Interviewer: What chemical problem does this site pose for a binder?

Designer: The target, a type II toxin-antitoxin system PemK/MazF family toxin from Hankyongella ginsenosidimutans, presents a greasy helix beside hydrophobic strands and loops with exposed backbone. A binder has to cover the nonpolar surface while finding partners for any polar groups it buries. Every structure here is computed, and every verdict on binding is inferred from those models, with nothing measured.

Interviewer: The target sequence is: MQTPRPSPIFKSLVQILSRDWRFGHVALVRYPHVEQAMPQWRPALVVRSFETPVATLLWVLMITSADHRGWHGDVDIEALEIAGLRLPSIVRTAKIATIEAHAVHCIGTLAEEDRTKVAAAIDFKIS

Our first reference, a 94-residue minibinder, is: EELSKEEQEELYSDVRSAISDLRKLLSKYENSDSSYEAIIAKLRKILKKYGMEEFIEAFSSIAKYKGFPSISKASLLNMVKILIKALEKILEKQ

Computed backbone of the complex, before any changes:
Amino acid sequence: MQTPRPSPIFKSLVQILSRDWRFGHVALVRYPHVEQAMPQWRPALVVRSFETPVATLLWVLMITSADHRGWHGDVDIEALEIAGLRLPSIVRTAKIATIEAHAVHCIGTLAEEDRTKVAAAIDFKIS
Amino acid sequence: EELSKEEQEELYSDVRSAISDLRKLLSKYENSDSSYEAIIAKLRKILKKYGMEEFIEAFSSIAKYKGFPSISKASLLNMVKILIKALEKILEKQ
């Protein structure tokens, strides 16, 4: 797919669709590629946001299929529906990315119990 | 960056039409048995009409990958509700 110039309606929407992103928001994130490949949208967990003079940036953790489980720090998501997910999924705490907020779409929120497990996994990794 | 007066009127007309089309979509699909793919196809047609197709790209492309987390129909419809509210805010600036 091409990356056409934004229409006036699209540009106006992006300005308005800025959200107060917080730990626990689940988003579809557009991952850019180095080579000429169509970017892929993937679910990700928002860890925190950073305001800069030109953009809001997000630190996100990859969400992938539970069938890919096996990395240190992988956390199972128990409450899938509230997170916007239908199939068994994990948060891969080892795969962090920095994404501009306008390149994401909120699809849900991790339940408190799942957020607590992720926070513990992140703290263990740091310590 | 600045729009002519004619371009501004086109923008607001498009915004009103987009809201109408999206509300009709919600009315039809919110409590229906329609498949995720059927809703995507209709939503893509609406969004393409207004140059907004990028908002649907994420939801449609993720369904292509085996073993990738599937996104709920409720999340798709929630995106539509979010878009409607944002479009309404554009009209409030008129």
């Amino acid at each position: 797919m091409q990356t056409p110039r934004p229409s006036p309606i699209f540009k106006s929407l992006v300005q308005i669709l800025s959200r107060d992103w917080r730990f626990g928001h689940v988003a579809l994130v557009r991952y850019p590629h180095v080579e000429q490949a169509m970017p892929q949208w993937r679910p990700a967990l928002v860890v925190r946001s950073f305001e800069t003079p030109v953009a809001t940036l997000l630190w996100v953790l990859m969400i992938t299929s539970a069938d890919h489980r096996g990395w240190h720090g992988d956390v199972d998501i128990e409450a899938l529906e509230i997170a916007g997910l239908r199939l068994p999924s994990i948060v891969r705490t080892a795969k962090i990315a920095t994404i501009e907020a306008h390149a994401v779409h909120c699809i849900g929120t991790l339940a408190e119990e799942d957020r607590t497990k992720v926070a513990a996994a992140i703290d263990f990794k740091i310590s | 960056e600045e729009l002519s007066k004619e371009e501004q009127e086109e923008l607001y007309s498009d915004v009103r039409s987009a809201i109408s089309d999206l509300r009709k979509l919600l009315s039809k699909y919110e409590n229906s048995d329609s498949s995720y793919e059927a809703i995507i196809a209709k939503l893509r047609k609406i969004l393409k009409k207004y140059g907004m197709e990028e908002f649907i790209e994420a939801f449609s492309s993720i369904a292509k990958y085996k073993g990738f987390p599937s996104i709920s129909k409720a999340s798709l419809l929630n995106m539509v509700k979010i878009l409607i509210k944002a479009l309404e805010k554009i009209l409030e600036k008129q």

What happens with tryptophan in place of Tyr36 and histidine in place of Ile90?

Designer: That ranks far worse, and no reliable pose emerges. In the reference, Ile90 on the binder's fifth helix rests against the target's Ser12, Leu13 and Ile16, while Tyr36 makes no lasting contact. A polar histidine may suit that patch poorly, though tryptophan could also disturb the fold.

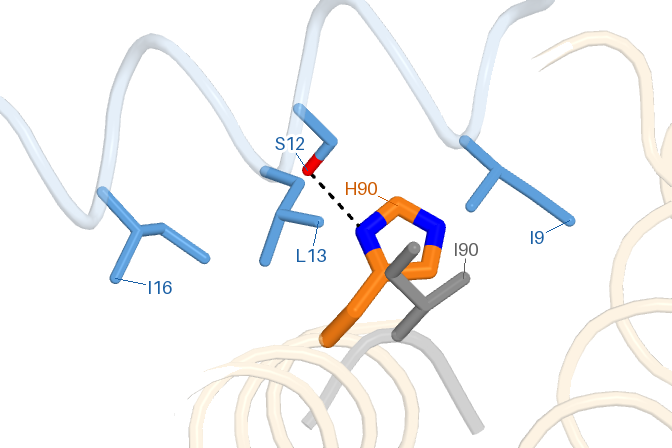
Histidine in place of Ile90 near the target's Ile9, Ser12, Leu13 and Ile16, with the old side chain gray, the new one orange and the target blue. These views use one predicted model apiece and draw its polar contacts as dashes; the discussion ignores those that don't recur across predictions.

Interviewer: And leucine in place of Phe59, on the fourth helix?

Designer: It comes out behind in the prediction, with an uncertain pose. Phe59 covers the target's strand residues Leu28 and Ile107. Leucine is also hydrophobic, so the ring's size and flat shape probably matter.

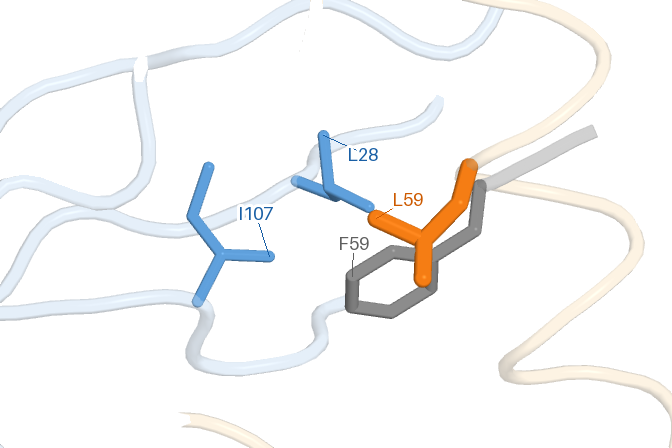
Leucine in place of Phe59, beside the target's Leu28 and Ile107.

Interviewer: What about glycine in place of Ala58, in the preceding loop?

Designer: This ranks better and becomes the reference. Alanine sits against the target's Leu28, Trp41 and His105, which glycine only grazes. But the binder's Phe59 now reaches His105, Ser61 meets Trp41 and Tyr65 meets Pro39. Removing the methyl group may let these neighbors settle in.

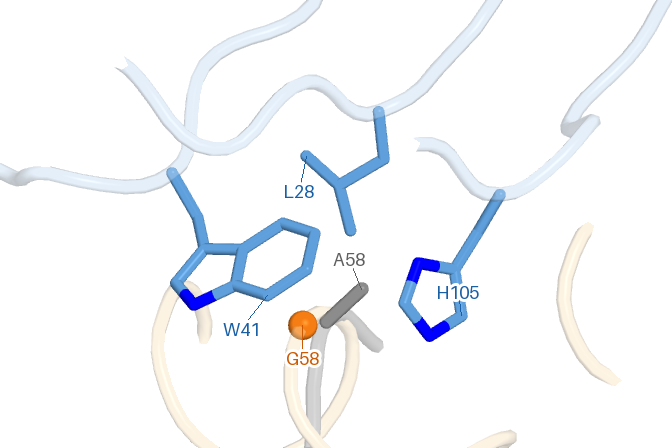
Glycine in place of Ala58, with the target's Leu28, Trp41 and His105.

Interviewer: Suppose we put isoleucine in place of Phe55, alanine in place of Gly58, and leucine in place of both Phe68 and Ile90.

Designer: The design falls far behind, and its placement is unreliable. The step removes the third helix's ring from the target's Phe10, Leu13 and Leu17, and a loop's ring from its Met38 and Pro39. It also undoes the glycine and reshapes the side chain facing the target's Ser12 and Leu13, so no mutation takes the blame alone.

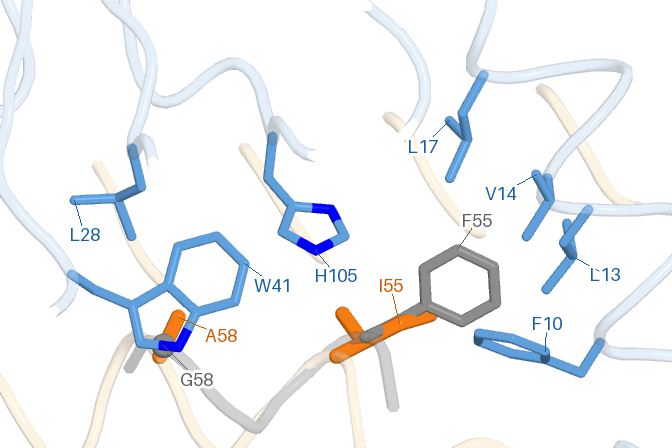
Isoleucine in place of Phe55 and alanine in place of Gly58, near the target's Phe10, Leu13, Leu28, Trp41 and His105.

Interviewer: How do valine in place of Met79 and glutamate in place of Lys89 fare on the fifth helix?

Designer: Together they rank worse. Valine trades a faint touch on the target's Cys106 for packing on Ile107. Glutamate stays against the target's Ile16 and adds a salt bridge to Arg19. Those look useful, but the binder loses contacts with the target's Trp41 and Pro39, which may outweigh them.

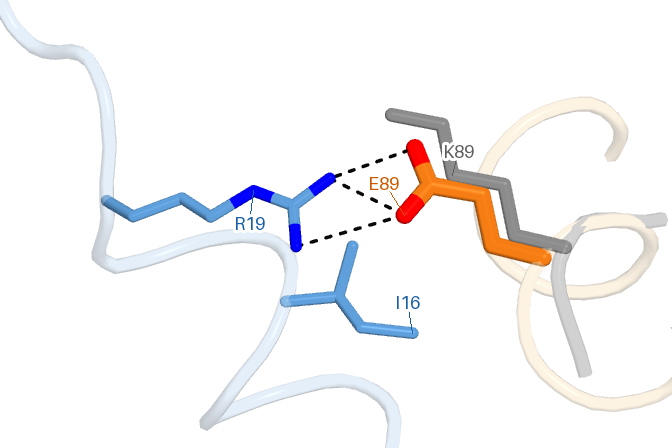
Glutamate in place of Lys89, beside the target's Ile16 and Arg19.

Interviewer: Now alanine in place of Val15 and valine in place of Ile71?

Designer: The pair comes out ahead and is carried forward. Alanine, on the first helix, nearly lets go of the target's Ile9, which the binder's Leu87 picks up. In the loop, Val71 nestles against the target's Leu28 and Ile107, which isoleucine only skims. Smaller side chains may seat better, although the binder's Ser72 loses a hydrogen bond.

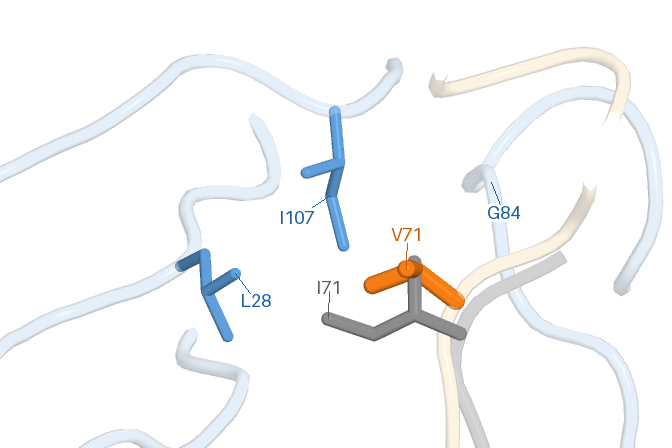
Valine in place of Ile71, with the target's Leu28, Gly84 and Ile107.

Interviewer: Take phenylalanine in place of Tyr36, glutamine in place of Glu54, glycine in place of Ser75 and glutamate in place of Lys89.

Designer: That ranks far better, and the reference takes all four. Phe36 stays off the interface, Gln54 still lies on the target's Phe10, and Glu89 pairs with its Arg19. Gly75 gives up serine's packing and its hydrogen bond to the target's Ile107, while the binder's Ser72 and Glu57 gain hydrogen bonds to the target's Gly84 and His105. A closer fit is plausible, but the credit is shared, and Glu89 has already appeared in a losing step.

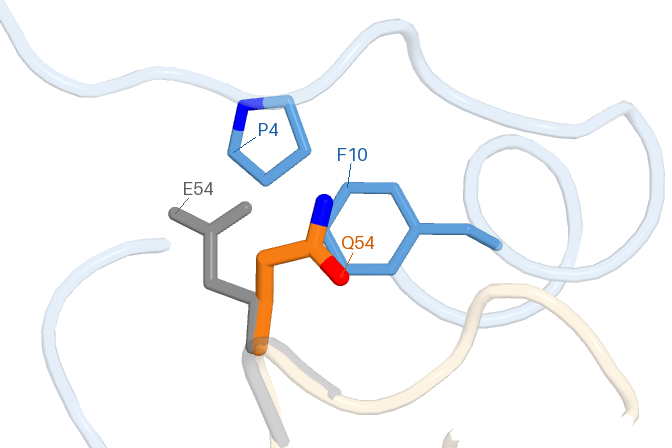
Glutamine in place of Glu54, near the target's Pro4 and Phe10.

Interviewer: What does phenylalanine in place of Ala15 do?

Designer: It ranks worse. The ring restores packing on the target's Ile9, but the binder's Phe55 and Glu57 lose their backbone hydrogen bonds to His105. Bulk here may lever the binder away from that strand.

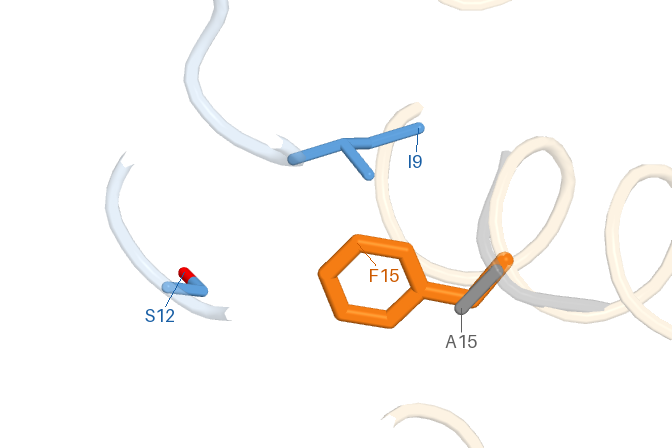
Phenylalanine in place of Ala15, beside the target's Ile9 and Ser12.

Interviewer: And tryptophan in place of Phe55 with lysine in place of Val71?

Designer: The prediction puts it far behind, with no trustworthy pose. Phe55 fits among the target's Phe10, Leu13, Val14 and Leu17, where tryptophan may be too large. Lysine would bring a charge to the target's nonpolar Leu28 and Ile107. Either could be responsible.

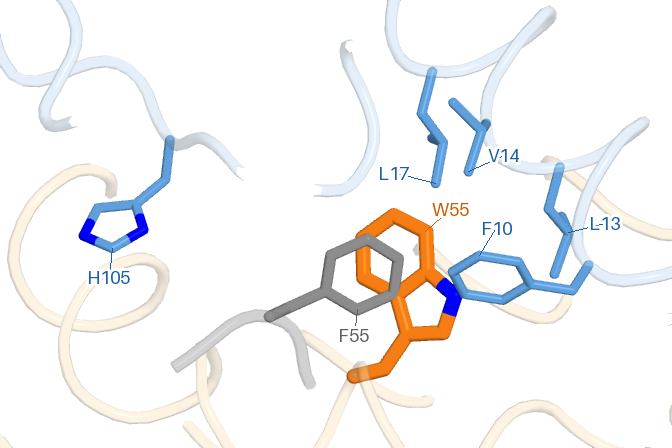
Tryptophan in place of Phe55, among the target's Phe10, Leu13, Val14, Leu17 and His105.

Interviewer: Consider serine in place of Glu57, aspartate in place of Phe59, alanine in place of Ser61 and methionine in place of Leu83.

Designer: This combination ranks worse. Aspartate abandons the target's Leu28, His105 and Ile107 and just brushes Arg30, while serine loses the hydrogen bond to His105. Ala61 gains a backbone bond to the target's Trp41, and Met83 remains marginal. The new polar contact probably cannot replace the lost packing.

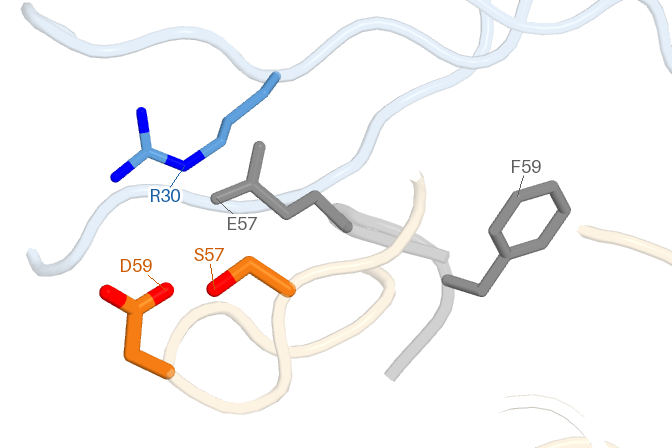
Aspartate in place of Phe59 and serine in place of Glu57 near the target's Arg30, with the old binder overlaid on the new pose.

Interviewer: What of tyrosine in place of Gly75, on the fifth helix?

Designer: Far worse, and the model cannot place the binder with confidence. Glycine lies just within reach of the target's Gly84 and Ile107, probably leaving too little room for a ring.

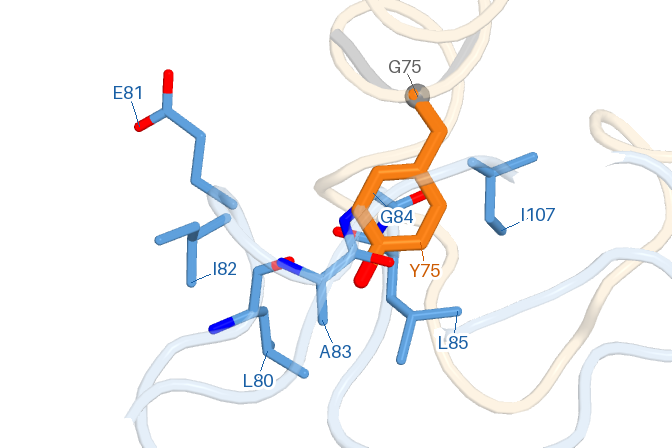
Tyrosine in place of Gly75, overlaid on the reference pose near the target's Gly84, Leu85 and Ile107.

Interviewer: How about aspartate in place of Glu57, isoleucine in place of Phe59, lysine in place of Ser72 and arginine in place of Glu89?

Designer: It comes out far behind, without a dependable pose. The step removes the Phe59 ring and the Ser72 hydroxyl that bonds to the target's Gly84, shortens the side chain on its Trp41, and sets a positive charge by its Arg19. Any of these could hurt.

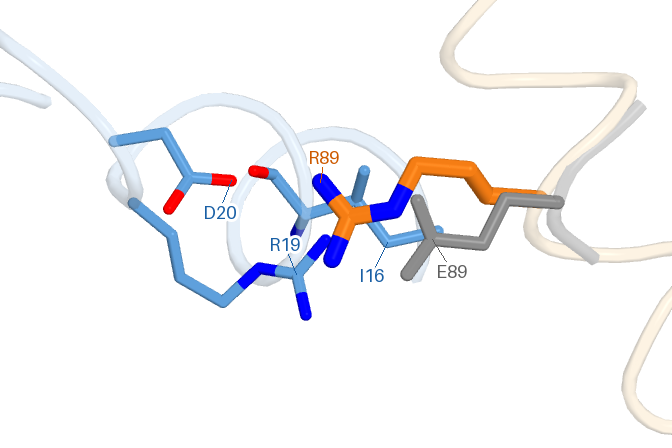
Arginine in place of Glu89, overlaid on the reference pose near the target's Ile16, Arg19 and Asp20.

Interviewer: And tyrosine in place of Asp14 with tryptophan in place of Ser70?

Designer: They rank far worse. Tyrosine hardly engages the target. Tryptophan keeps the loop's backbone bond to the target's Arg86 and adds packing around Pro43 and Leu87, but the pose shifts and contacts with Met38, Pro39 and His105 are lost. Accommodating the ring may cost more than it brings.

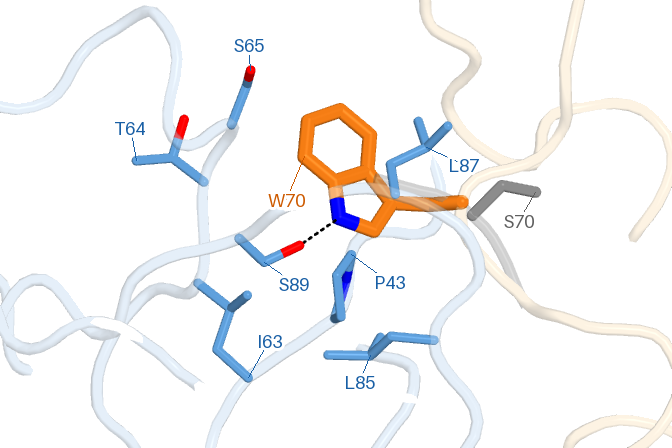
Tryptophan in place of Ser70, near the target's Pro43, Thr64, Ser65, Leu87 and Ser89.

Interviewer: What follows from valine in place of Ile62, on the fourth helix?

Designer: It ranks about level, so the reference stands. Packing on the target's Leu28 and Pro39 fades, while the binder's Ala63 gains a backbone bond to Trp41. The gains and losses seem to cancel.

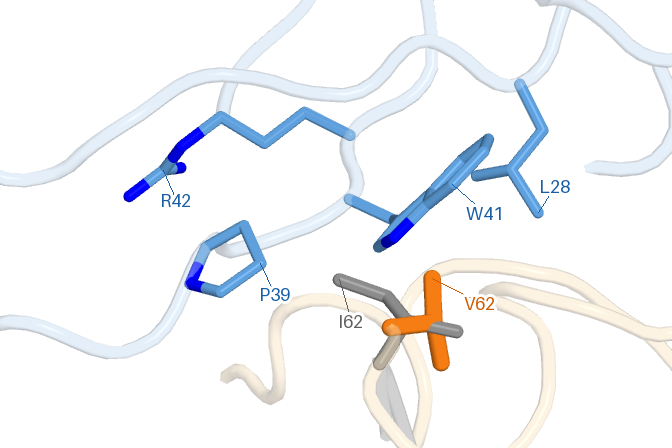
Valine in place of Ile62, with the target's Leu28, Pro39, Trp41 and Arg42.

Interviewer: Take asparagine in place of Glu57, tryptophan in place of both Phe59 and Tyr65, and methionine in place of Phe68.

Designer: That comes out behind. Trp65 and Met68 leave the target's Pro39 for the area around its Leu87, and the binder's Pro69 loses its hold on the target's Ile63, Thr64 and Ser65. Trp59 misses the target's Ile107, and Asn57 lacks the bond to His105. The loop seems to swap one fit for a poorer one.

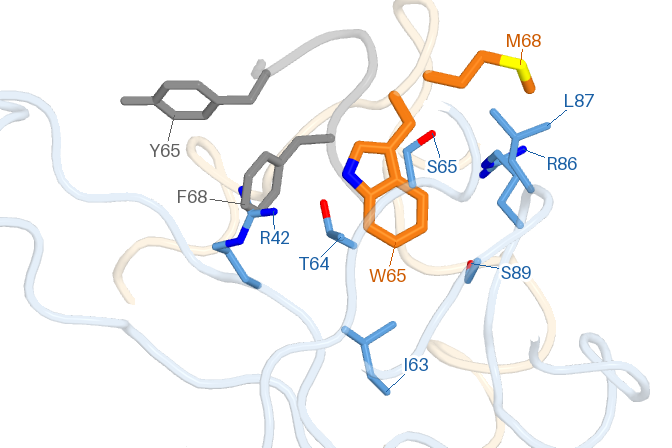
Tryptophan in place of Tyr65 and methionine in place of Phe68 near the target's Ile63, Ser65, Arg86 and Leu87, with the old binder overlaid on the new pose.

Interviewer: What about tryptophan in place of Tyr50, arginine in place of Glu57, isoleucine in place of Ser72 and leucine in place of Glu89?

Designer: The variant ranks far worse, and its pose is unresolved. In the reference, all four make polar contacts, with the target's Ser7, His105, Gly84 and Arg19 respectively. Isoleucine cannot supply serine's side-chain hydrogen bond, nor leucine a salt bridge, but their effects cannot be separated.

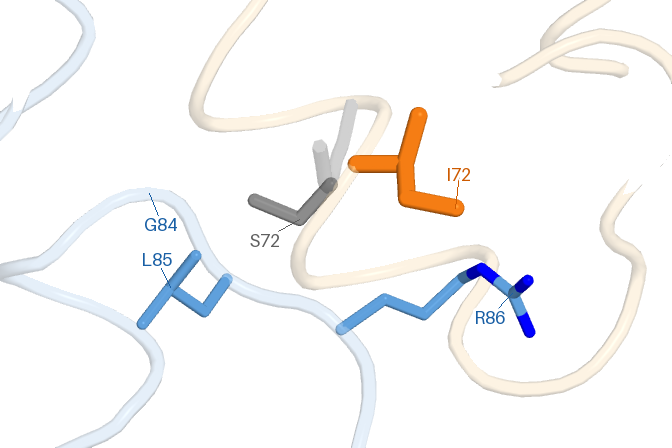
Isoleucine in place of Ser72, overlaid on the reference pose beside the target's Gly84, Leu85 and Arg86.

Interviewer: And valine in place of Ile39, on the second helix?

Designer: The ranking is essentially unchanged, and the mutation is not kept. Neither side chain makes lasting contact with the target, and the fold apparently tolerates the trim.

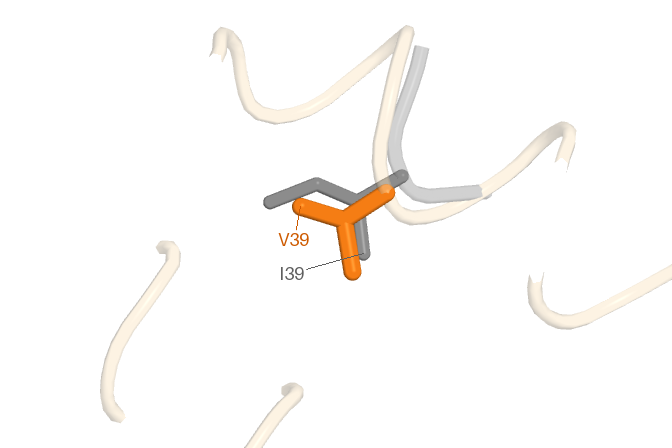
Valine in place of Ile39, with no target residue close enough to draw.

Interviewer: Suppose we have methionine in place of Asp14, tryptophan in place of Phe55, isoleucine in place of Ala86 and tyrosine in place of Glu89.

Designer: It lands far behind. Trp55 keeps to the target's His105 but no longer packs on Phe10, Leu13, Val14 or Leu17. Ile86 shifts from the target's Ile16 toward Leu13, Tyr89 loses Ile16 and the salt bridge, and Met14 scarcely engages. The hold on the target's helix appears to loosen.

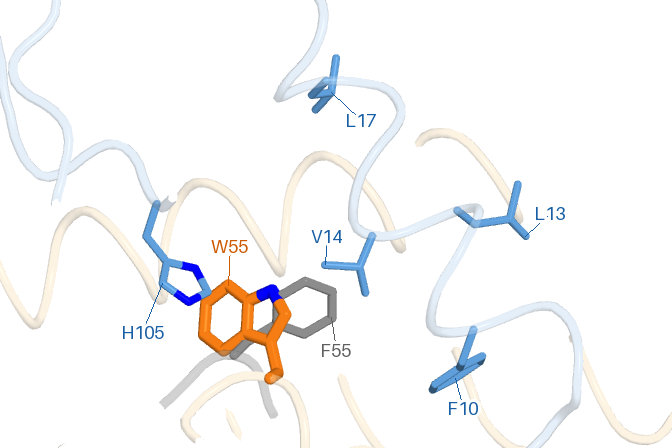
Tryptophan in place of Phe55, with the target's Phe10, Leu13, Val14, Leu17 and His105.

Interviewer: Which design is best overall?

Designer: The one carrying Ala15, Phe36, Gln54, Gly58, Val71, Gly75 and Glu89. It ranks far better than the start, with a confidently predicted interface.

Its sequence is: EELSKEEQEELYSDARSAISDLRKLLSKYENSDSSFEAIIAKLRKILKKYGMEQFIEGFSSIAKYKGFPSVSKAGLLNMVKILIKALEEILEKQ

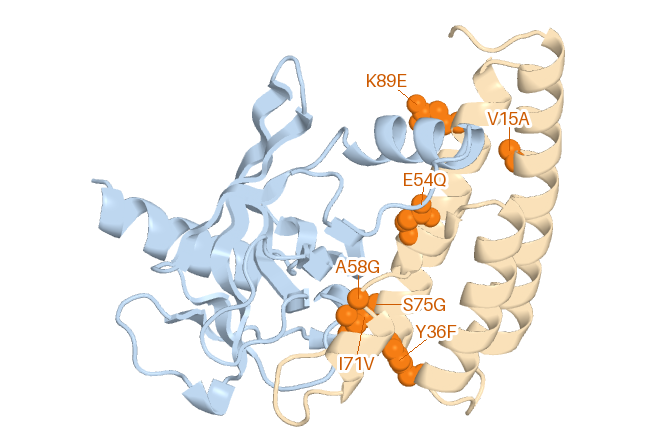
The final complex, with the target pale blue, the binder pale orange and side chains that differ from the start as orange spheres.

Interviewer: So what does this target want from a binder?

Designer: The predictions favor closely fitted hydrophobic side chains. The binder's Phe55, with Met52, Ala86, Leu87 and Ile90, covers the target's helix from Ile9 to Leu17, while Phe59 and Val71 cover its Leu28 and Ile107. The case for phenylalanine is clearest at 59, where leucine alone sets the design back. Around these, the favored design uses Phe68 and Pro69 for further packing, Ser70 and Ser72 to hydrogen-bond to the target's Arg86 and Gly84, backbone bonds to its His105, and an acid at 89 facing its Arg19.

The predictions also favor small residues at binder positions 15, 58 and 75. They argue against rings at 15 and 75 and, less directly, against tryptophan at 55 or 70 and charge at 59 or 71. Extra local contact is worth little in these models when it displaces the rest of the interface.